# Side-chain swaps in a minibinder against DNA polymerase III subunit chi

The target was bacterial DNA polymerase III subunit chi.

Target sequence: MTRISFFHGANDRLHAAAQWVAEAHRKSTPVLIYTPREEHAETLDRLLWTQTSLGFTPHCRTNAALAAETPVLITTQLDAPTDKRTLVNLSDDIPAGFDRFSHIVEIISLSNEVRLPGRDRFRFYREQGCSIESHDISKNA

Starting binder sequence: QSWKGSEKVLALVARRLKEELFEEGLSPEEVYPRLTKAYIQAKRILEEKKERGEEFKSIEEEAEEILRRIQ

All structures and effects on binding described here were predicted by computation, and none was measured in a laboratory.

## 1. Y32R

The first design carried Y32R in the binder's second helix, and predicted affinity fell sharply. Tyr32 had rested against Trp49 and Thr50 in a target helix, whereas the arginine variant could not be placed reliably on the target. A flexible, charged side chain was probably a poor substitute for the ring in this setting. The starting binder remained the baseline.

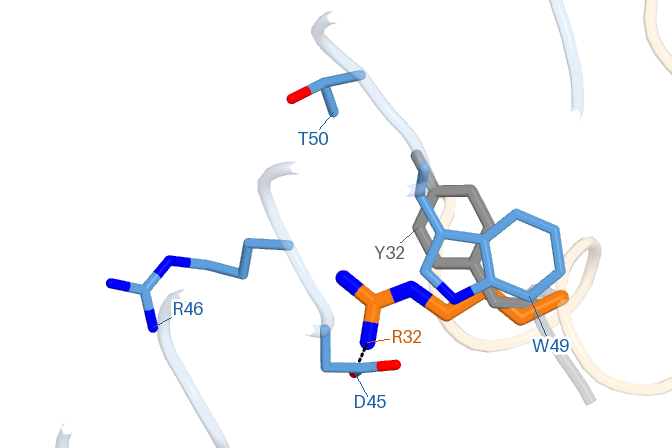
Y32R is shown near target Trp49 and Thr50, with the old side chain in gray, the new one in orange and target residues in blue. Throughout, dashed lines are the polar contacts of just the one model drawn; the text goes by what most predictions agree on, which may be fewer bonds.

## 2. T36R

One turn along the same helix, T36R gave a large predicted loss and was dropped. Binder Thr36 had formed a hydrogen bond to the backbone of His59, in a target strand. With arginine, no dependable binding arrangement emerged, perhaps because the site could not accommodate its length and charge.

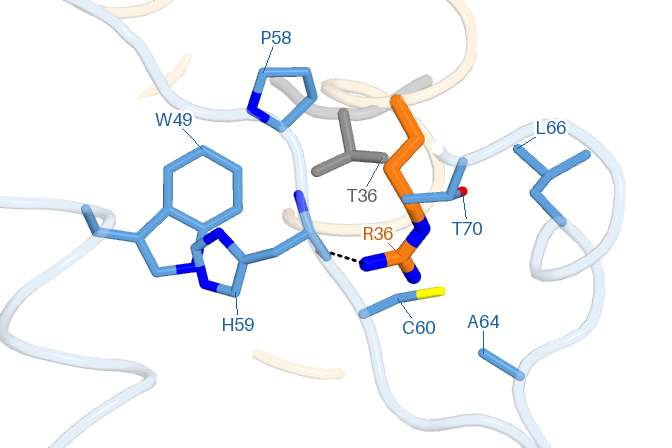
T36R is shown with target residues including Trp49, Pro58, His59 and Cys60.

## 3. Y32H

The swap Y32H was predicted to impair binding, so the baseline stood. Histidine still lay against target Trp49 and added a hydrogen bond to it, but tyrosine's contact with target Thr50 was gone. The new bond apparently did not compensate for the smaller ring's reduced coverage.

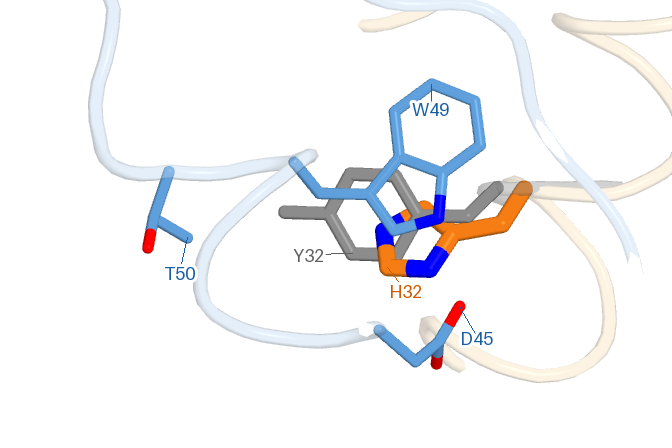
Y32H is shown beside target Asp45, Trp49 and Thr50.

## 4. I40V

Predicted affinity hardly moved with I40V, farther along the second helix, and the swap was not kept. Binder Ile40 had touched target Leu66, Glu69 and Thr70, while valine, one carbon smaller, reached only Glu69. The extra reach of isoleucine seemed to contribute little.

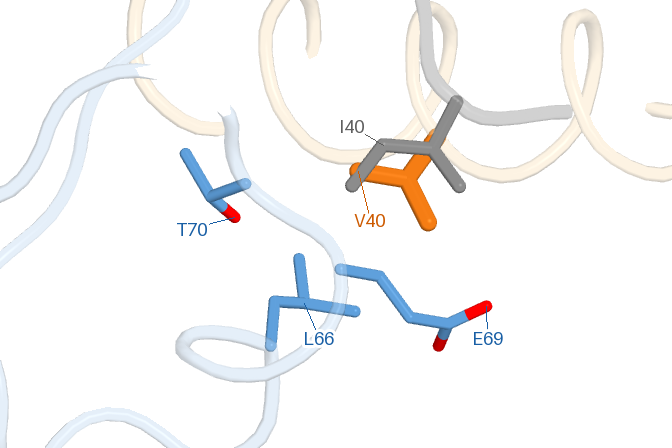
I40V is shown with target Leu66, Glu69 and Thr70.

## 5. T36L

T36L brought a predicted gain and became the new baseline. Leucine gave up threonine's hydrogen bond to the target His59 backbone and nestled among target Trp49, Pro58, Cys60 and Leu66. Meanwhile, binder Lys37 lost its contact with Leu66. These target side chains are largely nonpolar, so covering them with a hydrocarbon plausibly outweighed the lost bond. An interfacial hydrogen bond often has modest net value because its partners must first give up bonds to water.

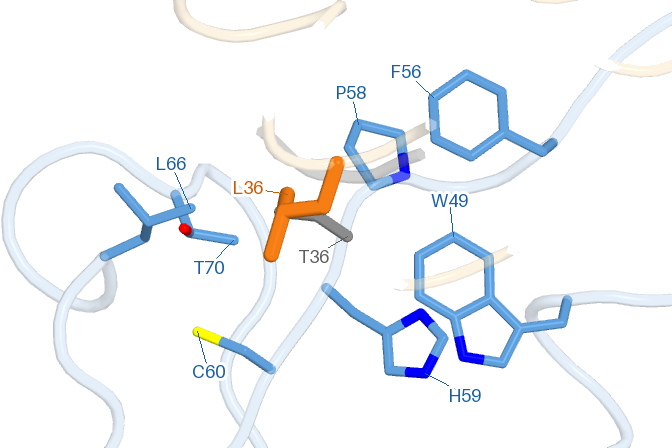
T36L is shown among target residues including Trp49, Pro58, His59, Cys60 and Leu66.

## 6. Y32V

On the Leu36 baseline, Y32V was predicted to impair binding severely and was discarded. Valine retained the contact with target Trp49 but, like histidine, missed Thr50. New contacts from binder Leu35 to target Trp49 and from binder Leu36 to target Thr70 did not rescue the design. This baseline appeared to depend on the broad surface of tyrosine.

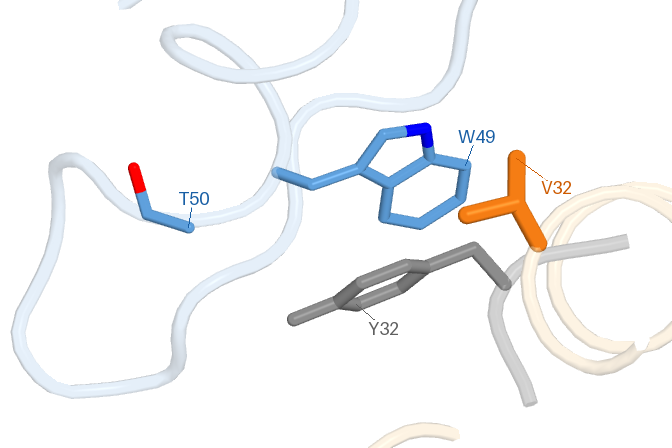
Y32V is shown next to target Trp49 and Thr50.

## 7. L35W

Predicted affinity rose greatly with L35W, also in the second helix. In the baseline, binder Leu35 had only grazed target Phe56. Tryptophan spread across target Trp49, Phe56 and Pro58, spanning a helix and the following loop. Its broad, flat ring system probably suited this patch, since aromatic rings associate well with one another and with proline.

The surrounding interface shifted too. In the binder's first helix, Glu7 gained a hydrogen bond to target Ser28, and Lys18 and Phe22 met target Phe56 while Ala14 left it. Binder Tyr32 and Leu36 lost contact with target Thr50 and Cys60, respectively. The design carrying both Trp35 and Leu36 became the baseline.

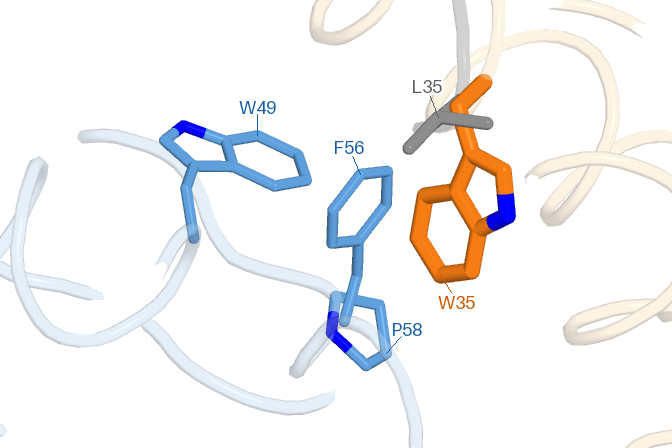
L35W is shown with target Trp49, Phe56 and Pro58.

## 8. A14S

A14S, in the first helix, produced a large predicted loss and was rejected. Binder Ala14 had no consistent contact with the target in this baseline, and serine only brushed target Gly55 and Phe56. Farther away, binder Tyr39 parted from target Pro71, and binder Lys43 lost a hydrogen bond to the backbone of target Glu69. The local contacts did not explain so large an effect. Serine is more polar than alanine and less favorable in helices, so it may have disturbed how the binder's helices sat together.

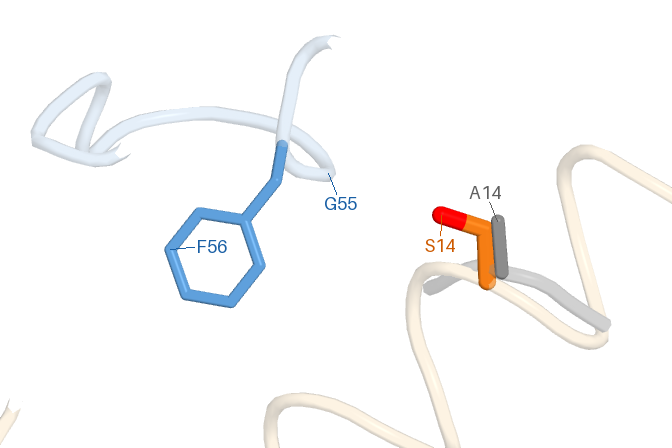
A14S is shown near target Gly55 and Phe56.

## 9. E7N

With E7N, predicted binding was essentially unchanged, and the baseline kept Glu7. Both glutamate and asparagine formed a hydrogen bond to Ser28 in a target loop, suggesting that this contact did not require a negative charge.

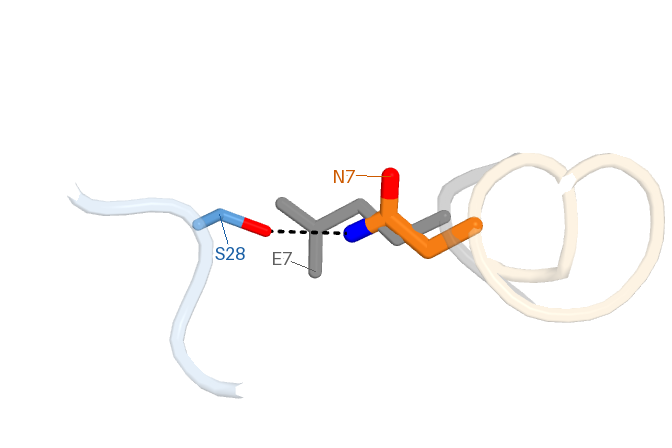
E7N is shown beside target Ser28.

## 10. I40K

A steep fall in predicted affinity followed I40K, which was set aside. Binder Ile40 had lain against target Leu66 and Glu69, but the lysine variant had no trustworthy placement. Although lysine can pair with glutamate, a compact nonpolar side chain next to Leu66 seemed to matter more.

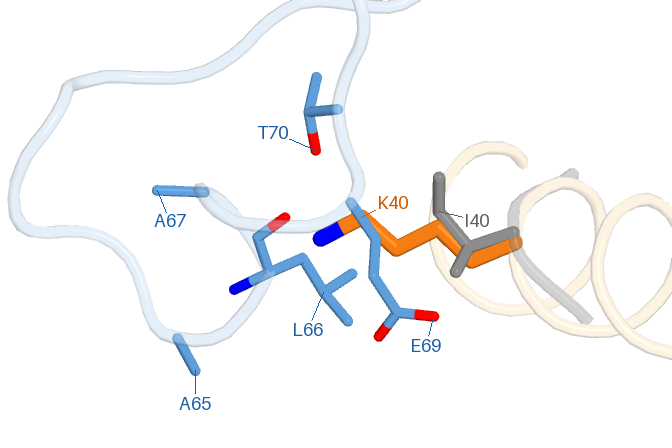
The I40K variant is laid onto the baseline's pose, near target residues including Leu66, Glu69 and Thr70.

## 11. W35Y

W35Y was predicted to impair binding greatly, so Trp35 stayed. Tyrosine preserved the contacts with target Trp49 and Phe56 and added a hydrogen bond to the Phe56 backbone, but it no longer reached target Pro58. An aromatic ring alone was apparently insufficient, and the advantage of tryptophan probably lay in covering the whole patch.

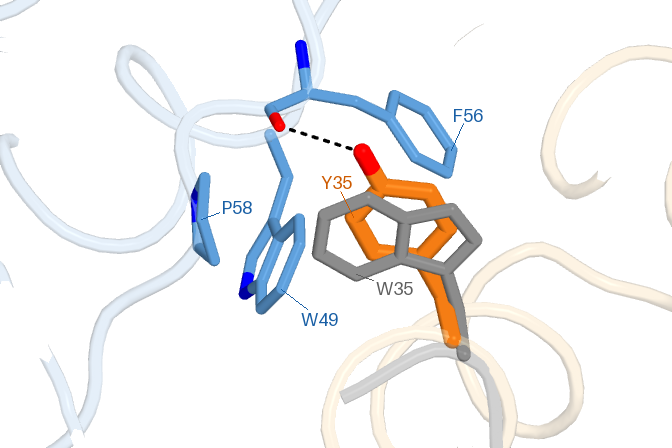
W35Y is shown against target Trp49, Phe56 and Pro58.

## 12. I40W

The I40W design suffered a large predicted loss and was not carried forward. Isoleucine had fitted against target Leu66 and Glu69, whereas tryptophan left the binder's position uncertain. Together with the valine and lysine results, this suggested a site that preferred nonpolar side chains of modest size.

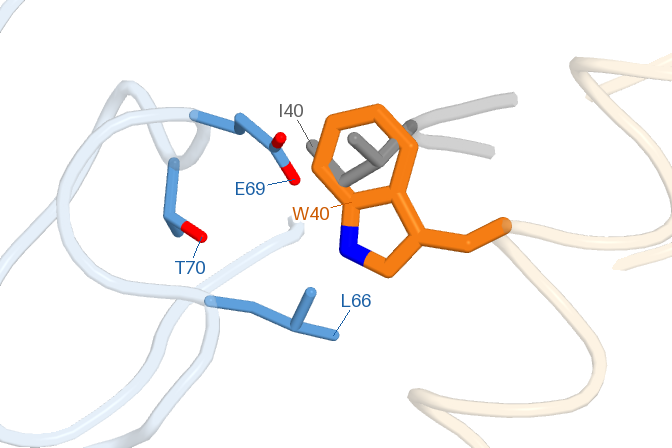
I40W is shown with target Leu66, Glu69 and Thr70.

## 13. Y32R

Y32R, now made alongside Trp35 and Leu36, left predicted affinity about level and was not adopted. Binder Tyr32 had touched target Trp49 and Phe56, and arginine kept only Trp49.

In the starting binder, the same swap had caused a large predicted loss. Trp35 and Leu36 may have anchored the interface well enough to make the tyrosine dispensable, though this comparison could not separate their roles. The predicted effect of a swap thus depended on the sequence around it.

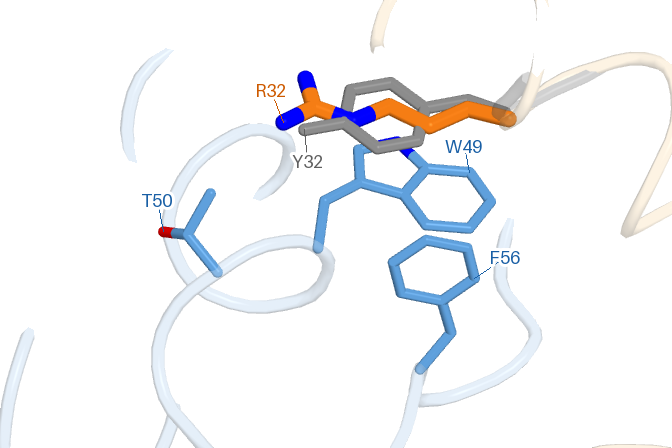
Y32R is shown near target Trp49, Thr50 and Phe56.

## 14. Y39L

Predicted affinity dropped heavily with Y39L in the second helix, and the baseline was retained. Binder Tyr39 had leaned on two target loop residues, Pro58 and Pro71. With leucine, no convincing complex was obtained. A flat ring probably bridged those prolines in a way that a shorter, branched side chain could not.

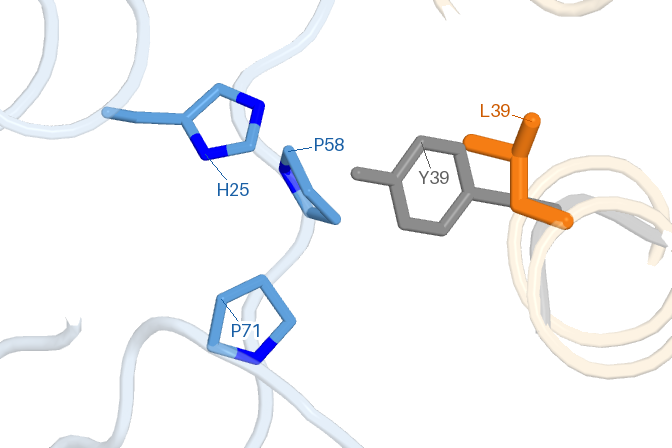
The Y39L variant is laid onto the baseline's pose, with target His25, Pro58 and Pro71.

## 15. I40V

Repeated on the current baseline, I40V made no appreciable difference to predicted binding, and Ile40 was kept. Both side chains contacted target Leu66 and Glu69. Valine shares isoleucine's branched, nonpolar character, which likely explained why it was tolerated in both backgrounds.

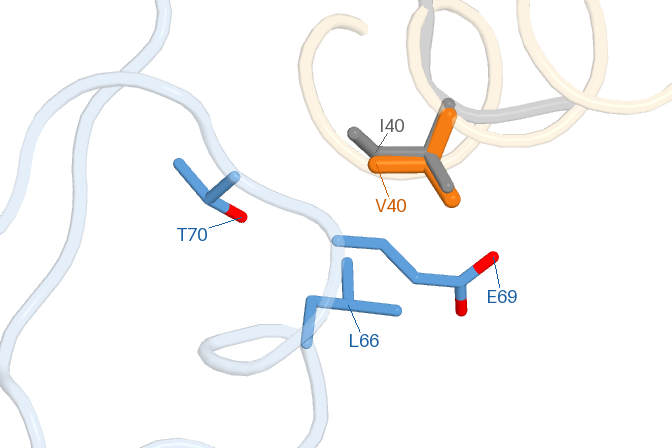
I40V is shown beside target Leu66, Glu69 and Thr70.

## 16. E7D

E7D yielded neither a clear predicted gain nor a clear loss, leaving the baseline in place. Aspartate, though shorter than glutamate, maintained the hydrogen bond to target Ser28. All the residues tried here made that bond, so whether the bond itself mattered remained untested.

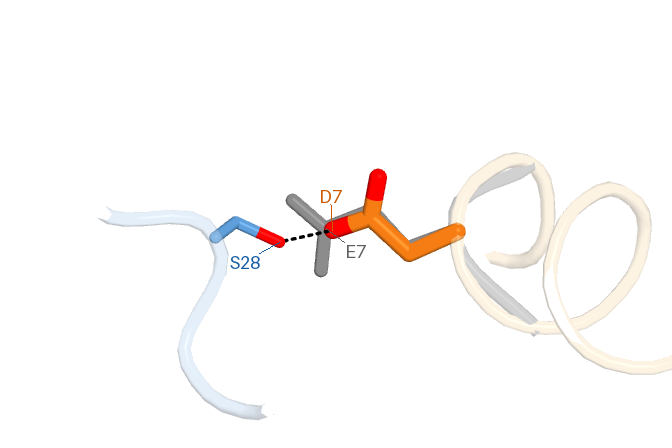
E7D is shown next to target Ser28.

## 17. W35G

Removing the side chain with W35G caused a large predicted loss, and the design was dropped. Where tryptophan had covered target Trp49, Phe56 and Pro58, glycine only skimmed Phe56. Binder Phe22, Val31 and Tyr32 also lost contact with that residue. Binder Ala14 and Tyr39 met it instead, and binder Leu36 regained target Cys60, but the rearrangement did not compensate. Tryptophan appeared to organize its neighbors' contacts as well as supplying its own, and glycine may also have loosened the helix.

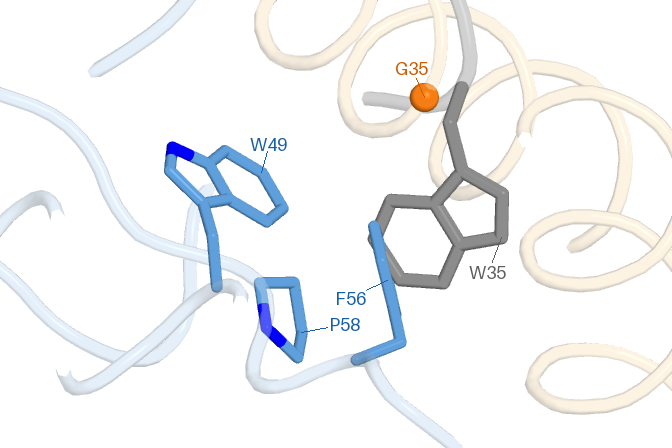
W35G is shown with target Trp49, Phe56 and Pro58.

## 18. K18V

K18V, in the first helix, was predicted to impair binding severely and was not kept. Binder Lys18 had rested on target Phe56, while the valine variant found no reliable position on the target. Lysine's long hydrocarbon stem can lie along an aromatic ring, and valine may have been too short to do so or less suited to the helix.

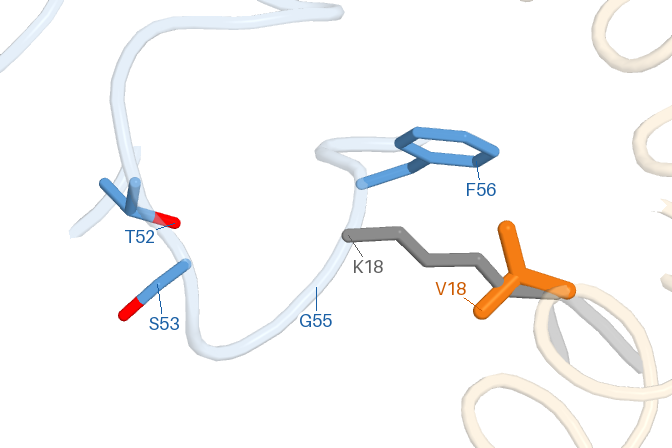
The K18V variant is laid onto the baseline's pose, near target Thr52, Ser53, Gly55 and Phe56.

## The resulting binder and the target's preferences

The best design overall was design 7, which combined T36L with L35W. It showed a large predicted gain over the starting binder, and its interface was modelled with confidence.

Final binder sequence: QSWKGSEKVLALVARRLKEELFEEGLSPEEVYPRWLKAYIQAKRILEEKKERGEEFKSIEEEAEEILRRIQ

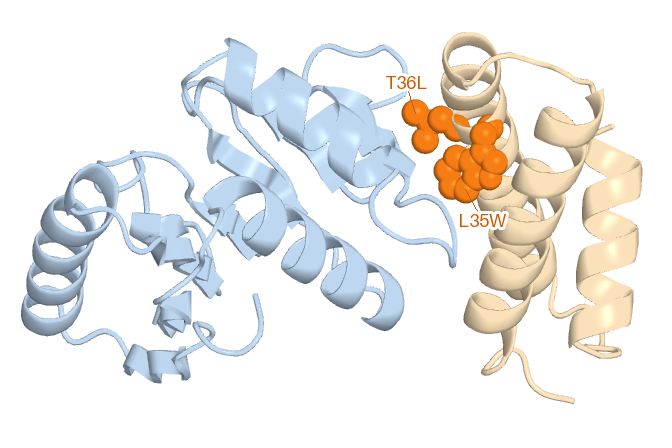
The whole final complex is shown with the target in pale blue, the binder in pale orange and the side chains changed by L35W and T36L as orange spheres.

The predictions favored a binder whose second helix covered the target's nonpolar surface around Trp49, Phe56, Pro58 and Leu66. That meant a broad tryptophan at binder position 35, a hydrophobic leucine at 36, a tyrosine ring at 39 against the target prolines, and a compact isoleucine or valine at 40. Tyrosine was the safest choice at 32, although arginine was tolerated once Trp35 and Leu36 were both present.

In the first helix, the predictions favored alanine at 14 and the long lysine at 18, while position 7 accepted glutamate, aspartate or asparagine. Binder Phe22 and Val31 also touched target Phe56, and binder Lys43 and Arg44 engaged target Glu69 through a backbone hydrogen bond and a salt bridge, respectively, but these positions were never varied.

The predictions argued against smaller residues at 35, histidine or valine at 32 in the backgrounds tried, arginine at 36, leucine at 39, lysine or tryptophan at 40, serine at 14 and valine at 18. Where a swap traded close-fitting surface contact against a hydrogen bond, as at 32, 35 and 36, they favored the side chain that covered more of the target.